# Editing a nanobody against a bacterial four helix bundle protein

An aspartate stands out on the target, a bacterial four helix bundle protein, at the point where a short loop turns into a helix. The starting nanobody meets it with CDR2, while CDR3 lies along that loop and reaches a neighbouring one. All structures and outcomes here are computed, and none has been tested at the bench.

Target sequence: MEFEKLDVYKLAENLGDEVWQLITEWRHFEKDTIGKQITRSADSIAANIAEGTGRGTYQDNKRFVRMARASLYETRHWLRRVYKRNLMTDEQVQRIKPIMEELAPRLNAYLNSIGKSNN

Starting nanobody: EVQLVESGGGLVQPGGSLTLSCAASGFTFSSYSMAWYRQAPGKKRELVAYIRTNGDINYMKSVKGRFTISRDNAKNSVYLQMNSLRAEDTAVYYCAAARIILYPDYWGQGTLVTVSS

The predicted pose of the binder on its target:
């Protein structure tokens, strides 16, 4: 329930939505190849953040947040390939780039905050 | 109502130079990446060079160092300076406008470049 209020979750969800919009403009070959890969990795970021909040221990939550971070690195890889393969508009680059730049440090900060709350 | 009009093609000797121009109208030129493609007889159309709205440029390997793409947003024009021309550069050259470079939205009619001794 609480994960929807996390800034890092909202930012990850926003990235997944932008990736989804990007892919809807592609033709079948690109959708069926790189589209499948980047959709899976991008949507996994928010999904793992959410699952971590439901796991019941701080250590398990951290494990899922690390999986979200791994999915962020994979998404960064696929975005590099998408750009180099000429599959992004300049407007899409301008929308997605700041999300990617902000998400990494926010995810690390969130990971480091788990288990440090006041009583 | 969208028009891309190429000019500057012609016959040139190997080692020579040509400047291609493409004048655009009917769309917001500054919002589009611009590209040059070419098609030699019996071959598929291939991407030669492009220039993005942010100024990022790319060339196919065989023309890098010999060709220079540029754009002038005030004149709604894109140019291809072709130096050190070779026989294999013989083709019809097409101007294209694209939001996604892989999927051009608009094409010109083409201008013929012949490199022959």
């Amino acid at each position: 329930m609480e994960f929807e209020k996390l800034d890092v979750y909202k930012l990850a969800e926003n990235l997944g939505d932008e990736v989804w919009q990007l892919i809807t403009e592609w033709r079948h070959f690109e959708k069926d190849t790189i589209g499948k890969q980047i959709t899976r990795s991008a949507d996994s970021i928010a999904a793992n953040i959410a699952e971590g909040t439901g796991r019941g221990t701080y250590q398990d939550n951290k494990r899922f947040v690390r999986m979200a971070r791994a999915s962020l690195y994979e998404t960064r890889h696929w975005l590099r390939r998408v750009y180099k393969r000429n599959l992004m508009t300049d407007e899409q680059v301008q929308r997605i780039k700041p999300i990617m730049e902000e998400l990494a440090p926010r995810l690390n900060a969130y990971l480091n905050s788990i288990g440090k709350s006041n009583n | 109502e969208v028009q891309l009009v190429e000019s500057g093609g012609g016959l040139v000797q190997p080692g020579g130079s040509l400047t291609l121009s493409c004048a655009a109208s009917g769309f917001t030129f500054s919002s589009y990446s611009m590209a040059w493609y070419r098609q030699a007889p019996g071959k598929k159309r291939e991407l030669v060079a492009y220039i993005r709205t942010n100024g990022d440029i790319n060339y196919m390997k065989s023309v890098k160092g010999r060709f220079t793409i540029s754009r002038d947003n005030a004149k709604n024009s894109v140019y291809l300076q072709m130096n050190s021309l070779r026989a294999e550069d013989t083709a019809v050259y097409y101007c294209a406008a694209a939001r996604i470079i892989l999927y051009p939205d608009y094409w010109g009619q083409g201008t013929l470049v012949t490199v022959s001794s």

Residues are numbered sequentially along each chain, not by an antibody scheme, and every edit is to the binder.

## Round 1: R to K at position 52

The binder's R52, in CDR2, rests against target Y83 and forms a salt bridge with that aspartate, D90. Lysine is predicted to be very harmful. The complex has no reliable arrangement from which to read contacts. Since the charge is kept, arginine's reach or flat guanidinium group probably matters.

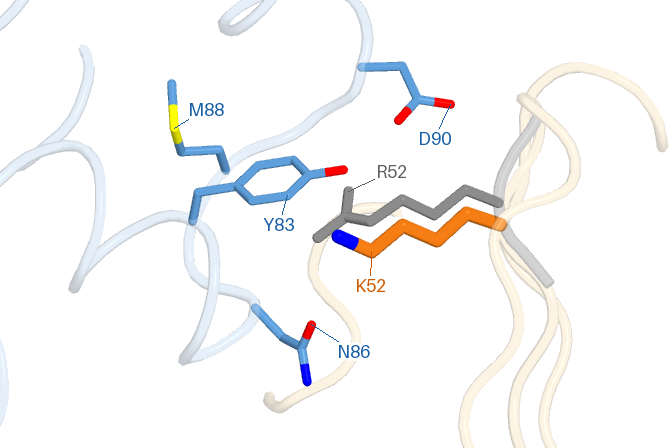
R to K at position 52, with the old side chain gray, the new one orange, and target Y83, N86, M88 and D90 blue. Throughout, dashed lines are the polar contacts of just the one model drawn; the description keeps to bonds found in a majority of the models.

## Round 2: R to W at position 52

Tryptophan replaces the same arginine beside target Y83 and D90. The predicted loss is large, and the binder's placement becomes uncertain. An indole offers a flat face, but it is bulky and cannot form the salt bridge, which may explain the result.

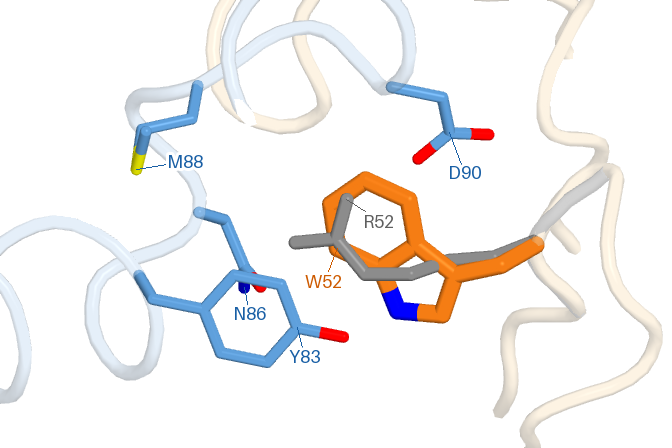
R to W at position 52, laid onto the earlier design's pose, with target Y83, N86, M88 and D90.

## Round 3: L to F at position 102

In CDR3, L102 touches target E30, N86 and L87, and its backbone hydrogen-bonds to that of N86. Phenylalanine brings a large predicted loss. No dependable pose emerges, perhaps because a rigid ring fits poorly where the backbones meet.

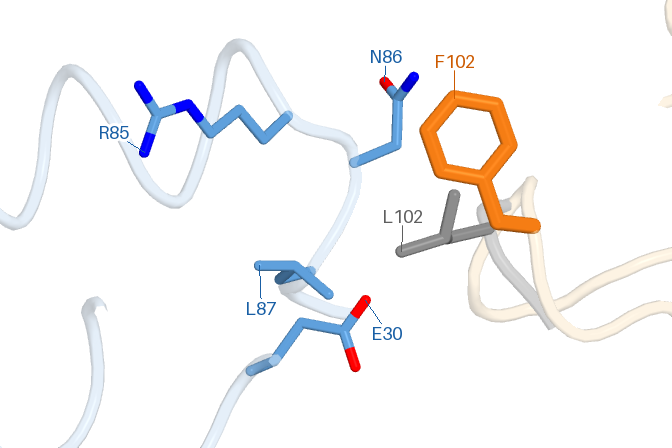
L to F at position 102, beside target E30, R85, N86 and L87.

## Round 4: L to R at position 102

The same leucine, lying against target E30, N86 and L87, becomes arginine. This is predicted to be helpful, and the variant becomes the best design so far. R102 keeps leucine's contacts and adds a hydrogen bond to the backbone of target R85. Its flexible stem seems to stand in for leucine while its tip reaches a new partner.

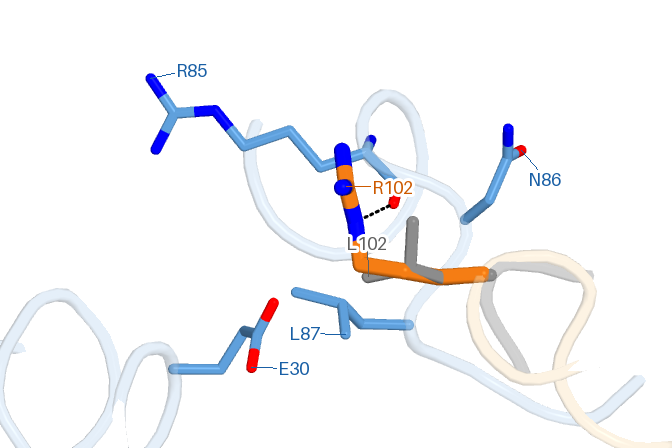
L to R at position 102, beside target E30, R85, N86 and L87.

## Round 5: Y to L at position 103

Y103 of CDR3 nestles among target W26, R27, E30 and L87, hydrogen-bonding to E30 and the R27 backbone. Leucine here is predicted to do great harm. The binder is no longer placed convincingly, so hydrophobicity without the ring and hydroxyl appears insufficient.

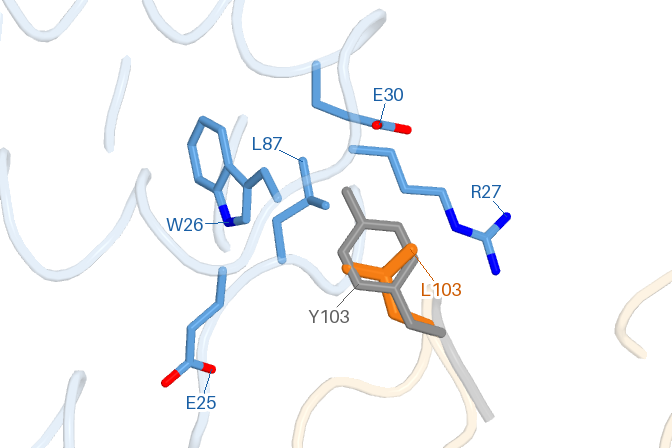
Y to L at position 103, among target E25, W26, R27, E30 and L87.

## Round 6: N to F at position 54

The binder's N54, in CDR2, only grazes target D90. Changing it to phenylalanine gives a predicted gain, and F54 is carried forward with R102. The ring lies against target D90 and V93, probably covering helix surface that asparagine leaves exposed.

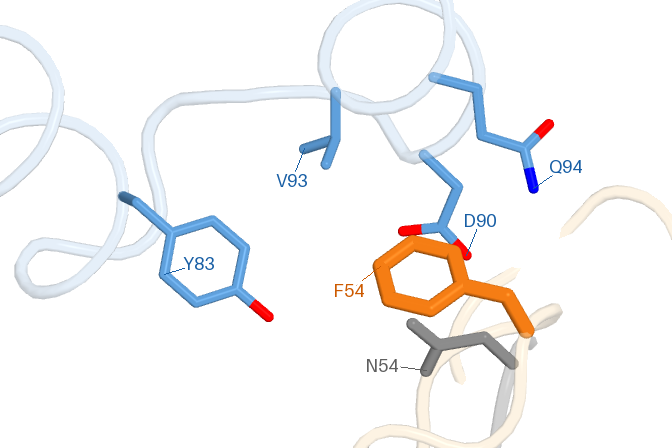
N to F at position 54, near target Y83, D90, V93 and Q94.

## Round 7: Y to E at position 50

Y50 of CDR2 leans on target N86 and hydrogen-bonds to it. With glutamate, the predicted loss is large. There is no trustworthy pose to inspect, but a shorter, charged side chain plausibly cannot reproduce either tyrosine's reach or its broad contact.

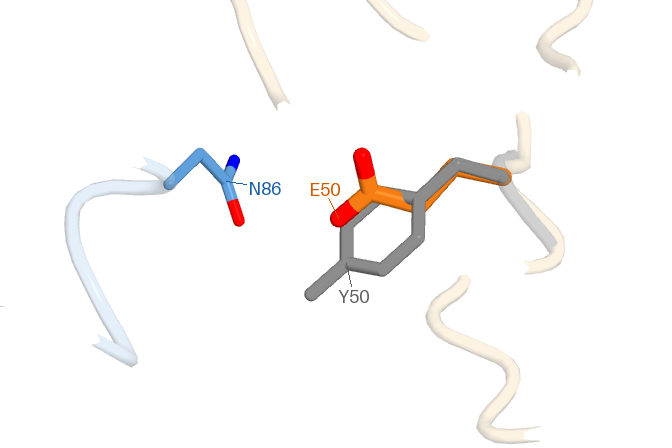
Y to E at position 50, laid onto the earlier design's pose, with target N86.

## Round 8: S to N at position 33

From CDR1, S33 hydrogen-bonds to target D90. Asparagine is predicted to be harmful. N33 merely brushes D90, and elsewhere the binder's R99 loses its contact with target T89. The larger amide may not fit where serine's hydroxyl makes its bond.

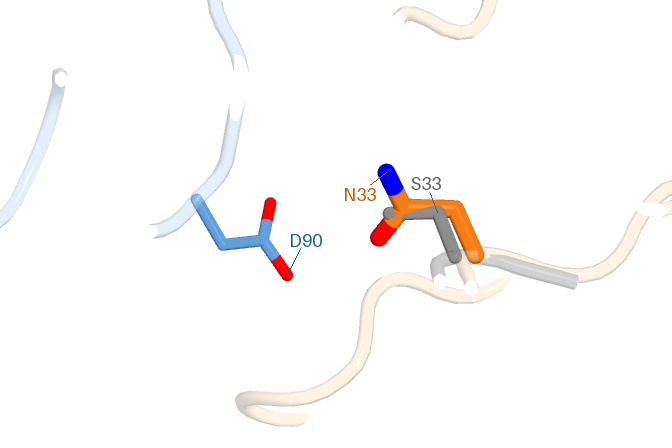
S to N at position 33, next to target D90.

## Round 9: R to I at position 52

In the best design so far, R52 contacts target Y83 and D90, with a salt bridge to D90 and a hydrogen bond to the M88 backbone. Isoleucine causes a large predicted loss. I52 retains only a nonpolar contact with D90, and a new contact between binder F54 and target Q94 does not compensate. Arginine's polar bonds and its reach to Y83 are probably what is missed.

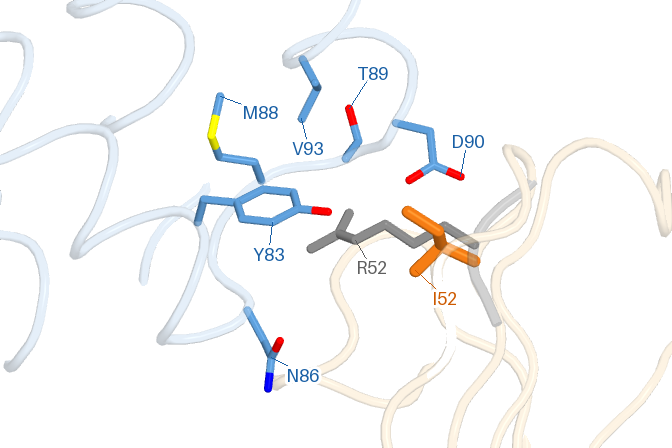
R to I at position 52, with target Y83, N86, M88, T89, D90 and V93.

## Round 10: Y to R at position 103

Arginine takes the place of the binder's Y103 among target W26, R27, E30 and L87. The edit is predicted to be very harmful, and it leaves the docking unresolved. Arginine could in principle pair with E30, but it is likely a poor match for a space that suits a phenol ring.

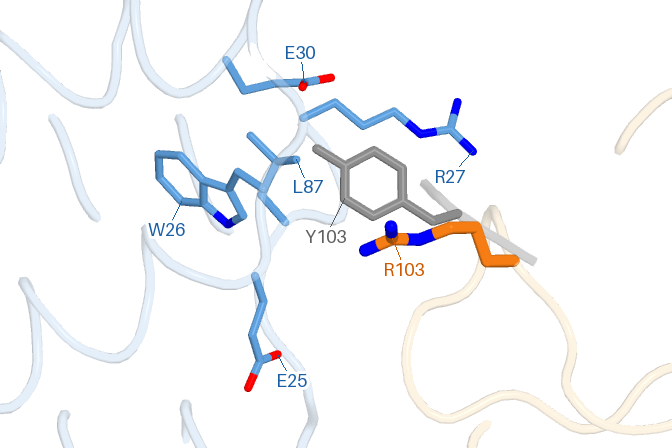
Y to R at position 103, among target E25, W26, R27, E30 and L87.

## Round 11: S to A at position 31

S31 of CDR1 makes only glancing contact with target E91. Alanine is predicted to be harmless but no better, so serine stays. A31 has no consistent partner on the target, suggesting that this position is peripheral.

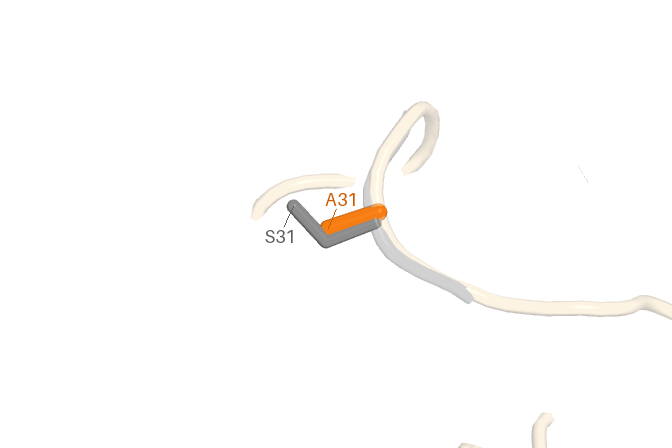
S to A at position 31, with no target residue close enough to be drawn.

## Round 12: R to D at position 102

The binder's R102 touches target E30, N86 and L87 and hydrogen-bonds to the backbones of R85 and N86. Aspartate produces a large predicted loss. The pose is too uncertain to interpret, but a short carboxylate cannot donate the bond to R85 and may be repelled by E30.

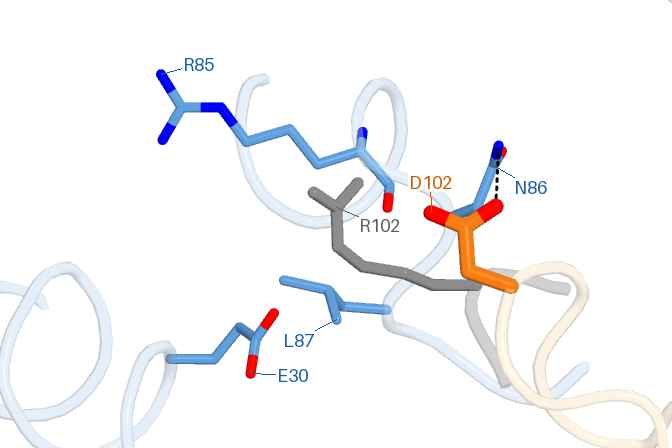
R to D at position 102, beside target E30, R85, N86 and L87.

## Round 13: Y to N at position 103

The binder's Y103, with its hydrogen bonds to target E30 and the R27 backbone, becomes asparagine. The prediction is a large loss, with no settled binding mode. An amide can hydrogen-bond, but this one is probably too short to reach the same partners.

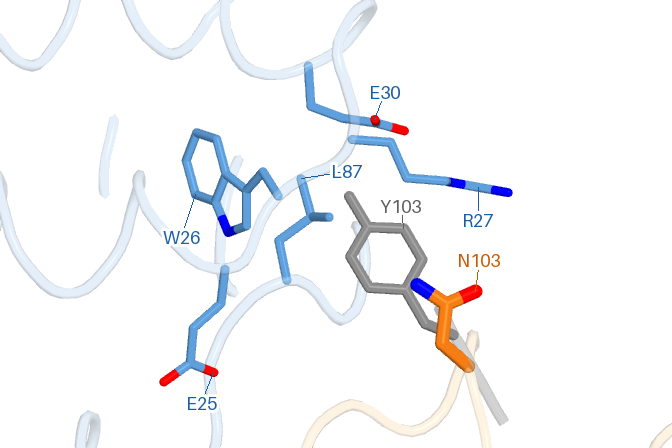
Y to N at position 103, among target E25, W26, R27, E30 and L87.

## Round 14: Y to V at position 103

Valine replaces the binder tyrosine whose ring meets target W26, R27, E30 and L87. It is predicted to be very harmful. No contacts can be assigned reliably, though a small branched side chain would presumably leave much of the space empty.

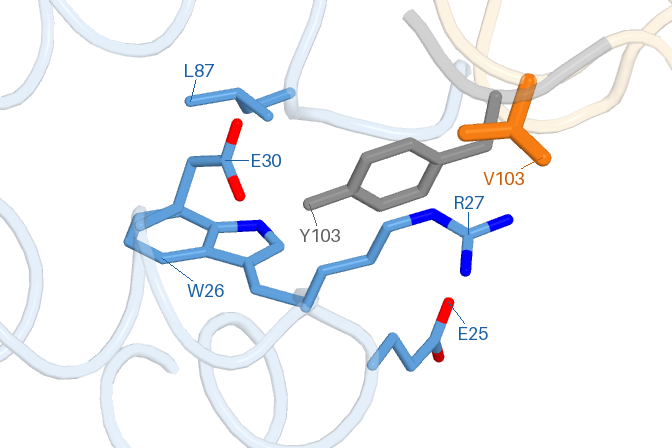
Y to V at position 103, among target E25, W26, R27, E30 and L87.

## Round 15: S to H at position 33

The binder's S33, hydrogen-bonded to target D90, becomes histidine. A large predicted loss follows, and the binder's position is ill defined. Taken with the milder loss for asparagine, this suggests that added bulk is increasingly costly here.

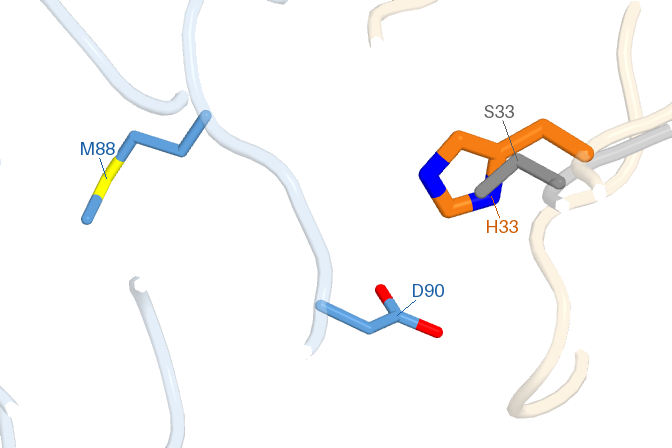
S to H at position 33, near target M88 and D90.

## Round 16: F to H at position 54

Histidine replaces the binder's F54, which covers target D90 and V93. The edit is predicted to be harmless, with no real change, so F54 remains. H54 gives up V93 but stays against D90 and hydrogen-bonds to it. The polar bond may offset the lost hydrophobic contact, allowing either ring to serve.

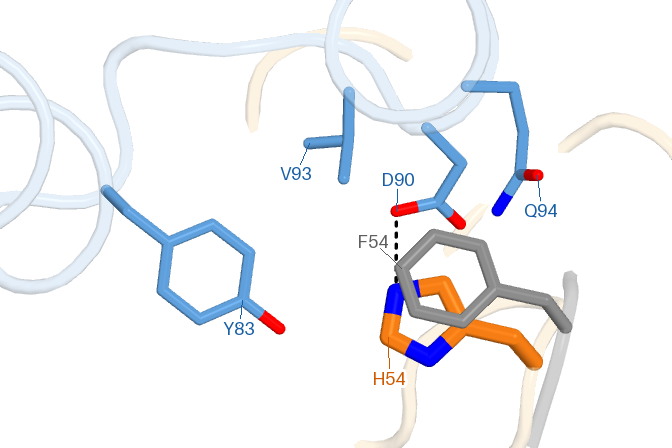
F to H at position 54, near target Y83, D90, V93 and Q94.

## Round 17: Y to I at position 103

The binder's Y103, which spans from target L87 to W26, R27 and E30, becomes isoleucine. The predicted harm is large, and no credible pose results. Like the other replacements, isoleucine lacks both the aromatic ring and its hydroxyl, so their contributions cannot be separated.

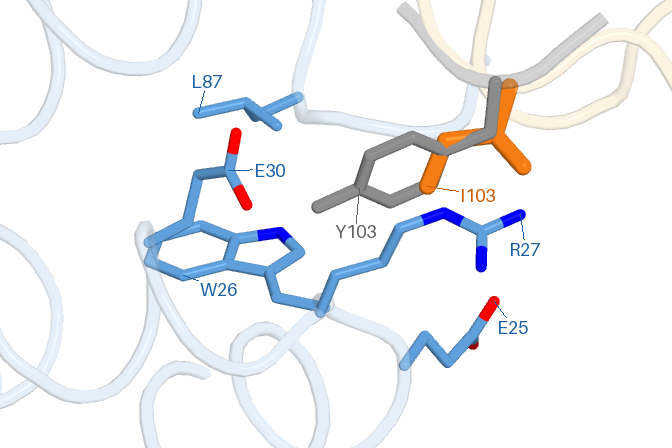
Y to I at position 103, among target E25, W26, R27, E30 and L87.

## Round 18: T to G at position 53

T53 of CDR2 sits against target D90 and hydrogen-bonds to it through both backbone and side chain. Glycine is predicted to be helpful and is kept. Only the backbone bond survives, so the contacts at this position do not explain the gain. Glycine may let the loop settle more comfortably around D90.

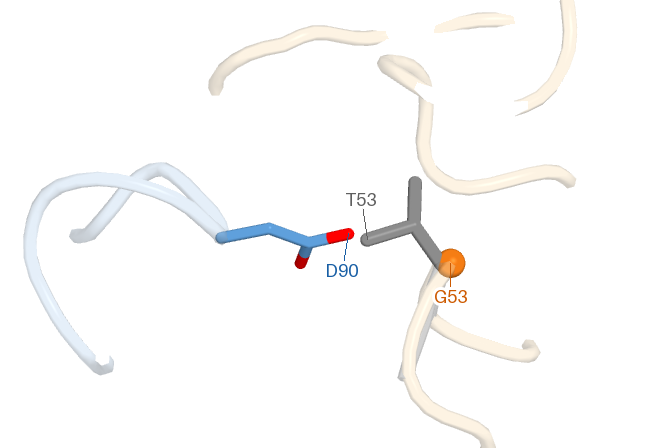
T to G at position 53, next to target D90.

## The design with R102, F54 and G53

The best design overall combines L to R at position 102, N to F at position 54 and T to G at position 53. Together they give a large predicted gain over the start, although the modelled interface is only moderately confident. In this complex the binder's R99 also forms salt bridges with target E25 and E91, and binder R102 no longer lies against target E30.

Final nanobody: EVQLVESGGGLVQPGGSLTLSCAASGFTFSSYSMAWYRQAPGKKRELVAYIRGFGDINYMKSVKGRFTISRDNAKNSVYLQMNSLRAEDTAVYYCAAARIIRYPDYWGQGTLVTVSS

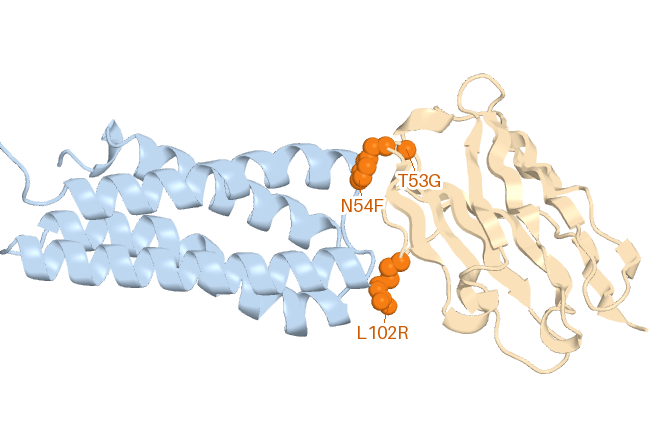
The whole final complex, with the target pale blue, the binder pale orange and the side chains that differ from the start as orange spheres.

## What this target wants from a binder

Around target D90, the predictions favor arginine at binder position 52, where it supplies the salt bridge and reaches target Y83 and the M88 backbone. They also favor small residues close by, serine at 33 and glycine at 53, and a ring at 54, where phenylalanine and histidine do about equally well.

Along the target's loops, they favor tyrosine at binder position 50 against N86, and tyrosine at 103 among W26, R27, E30 and L87. At 102 they prefer a long, flexible hydrogen-bond donor, arginine, which reaches the target's R85 backbone while preserving the backbone pairing with N86. The binder's D56, R99, I100 and I101 also make contacts, but their preferences are untested, and position 31 appears to matter little.

The predictions argue against bulk at 33, acidic side chains at 50 or 102, and phenylalanine at 102. They also disfavor every replacement tried for R52 and Y103, even those that preserve charge or hydrophobic character.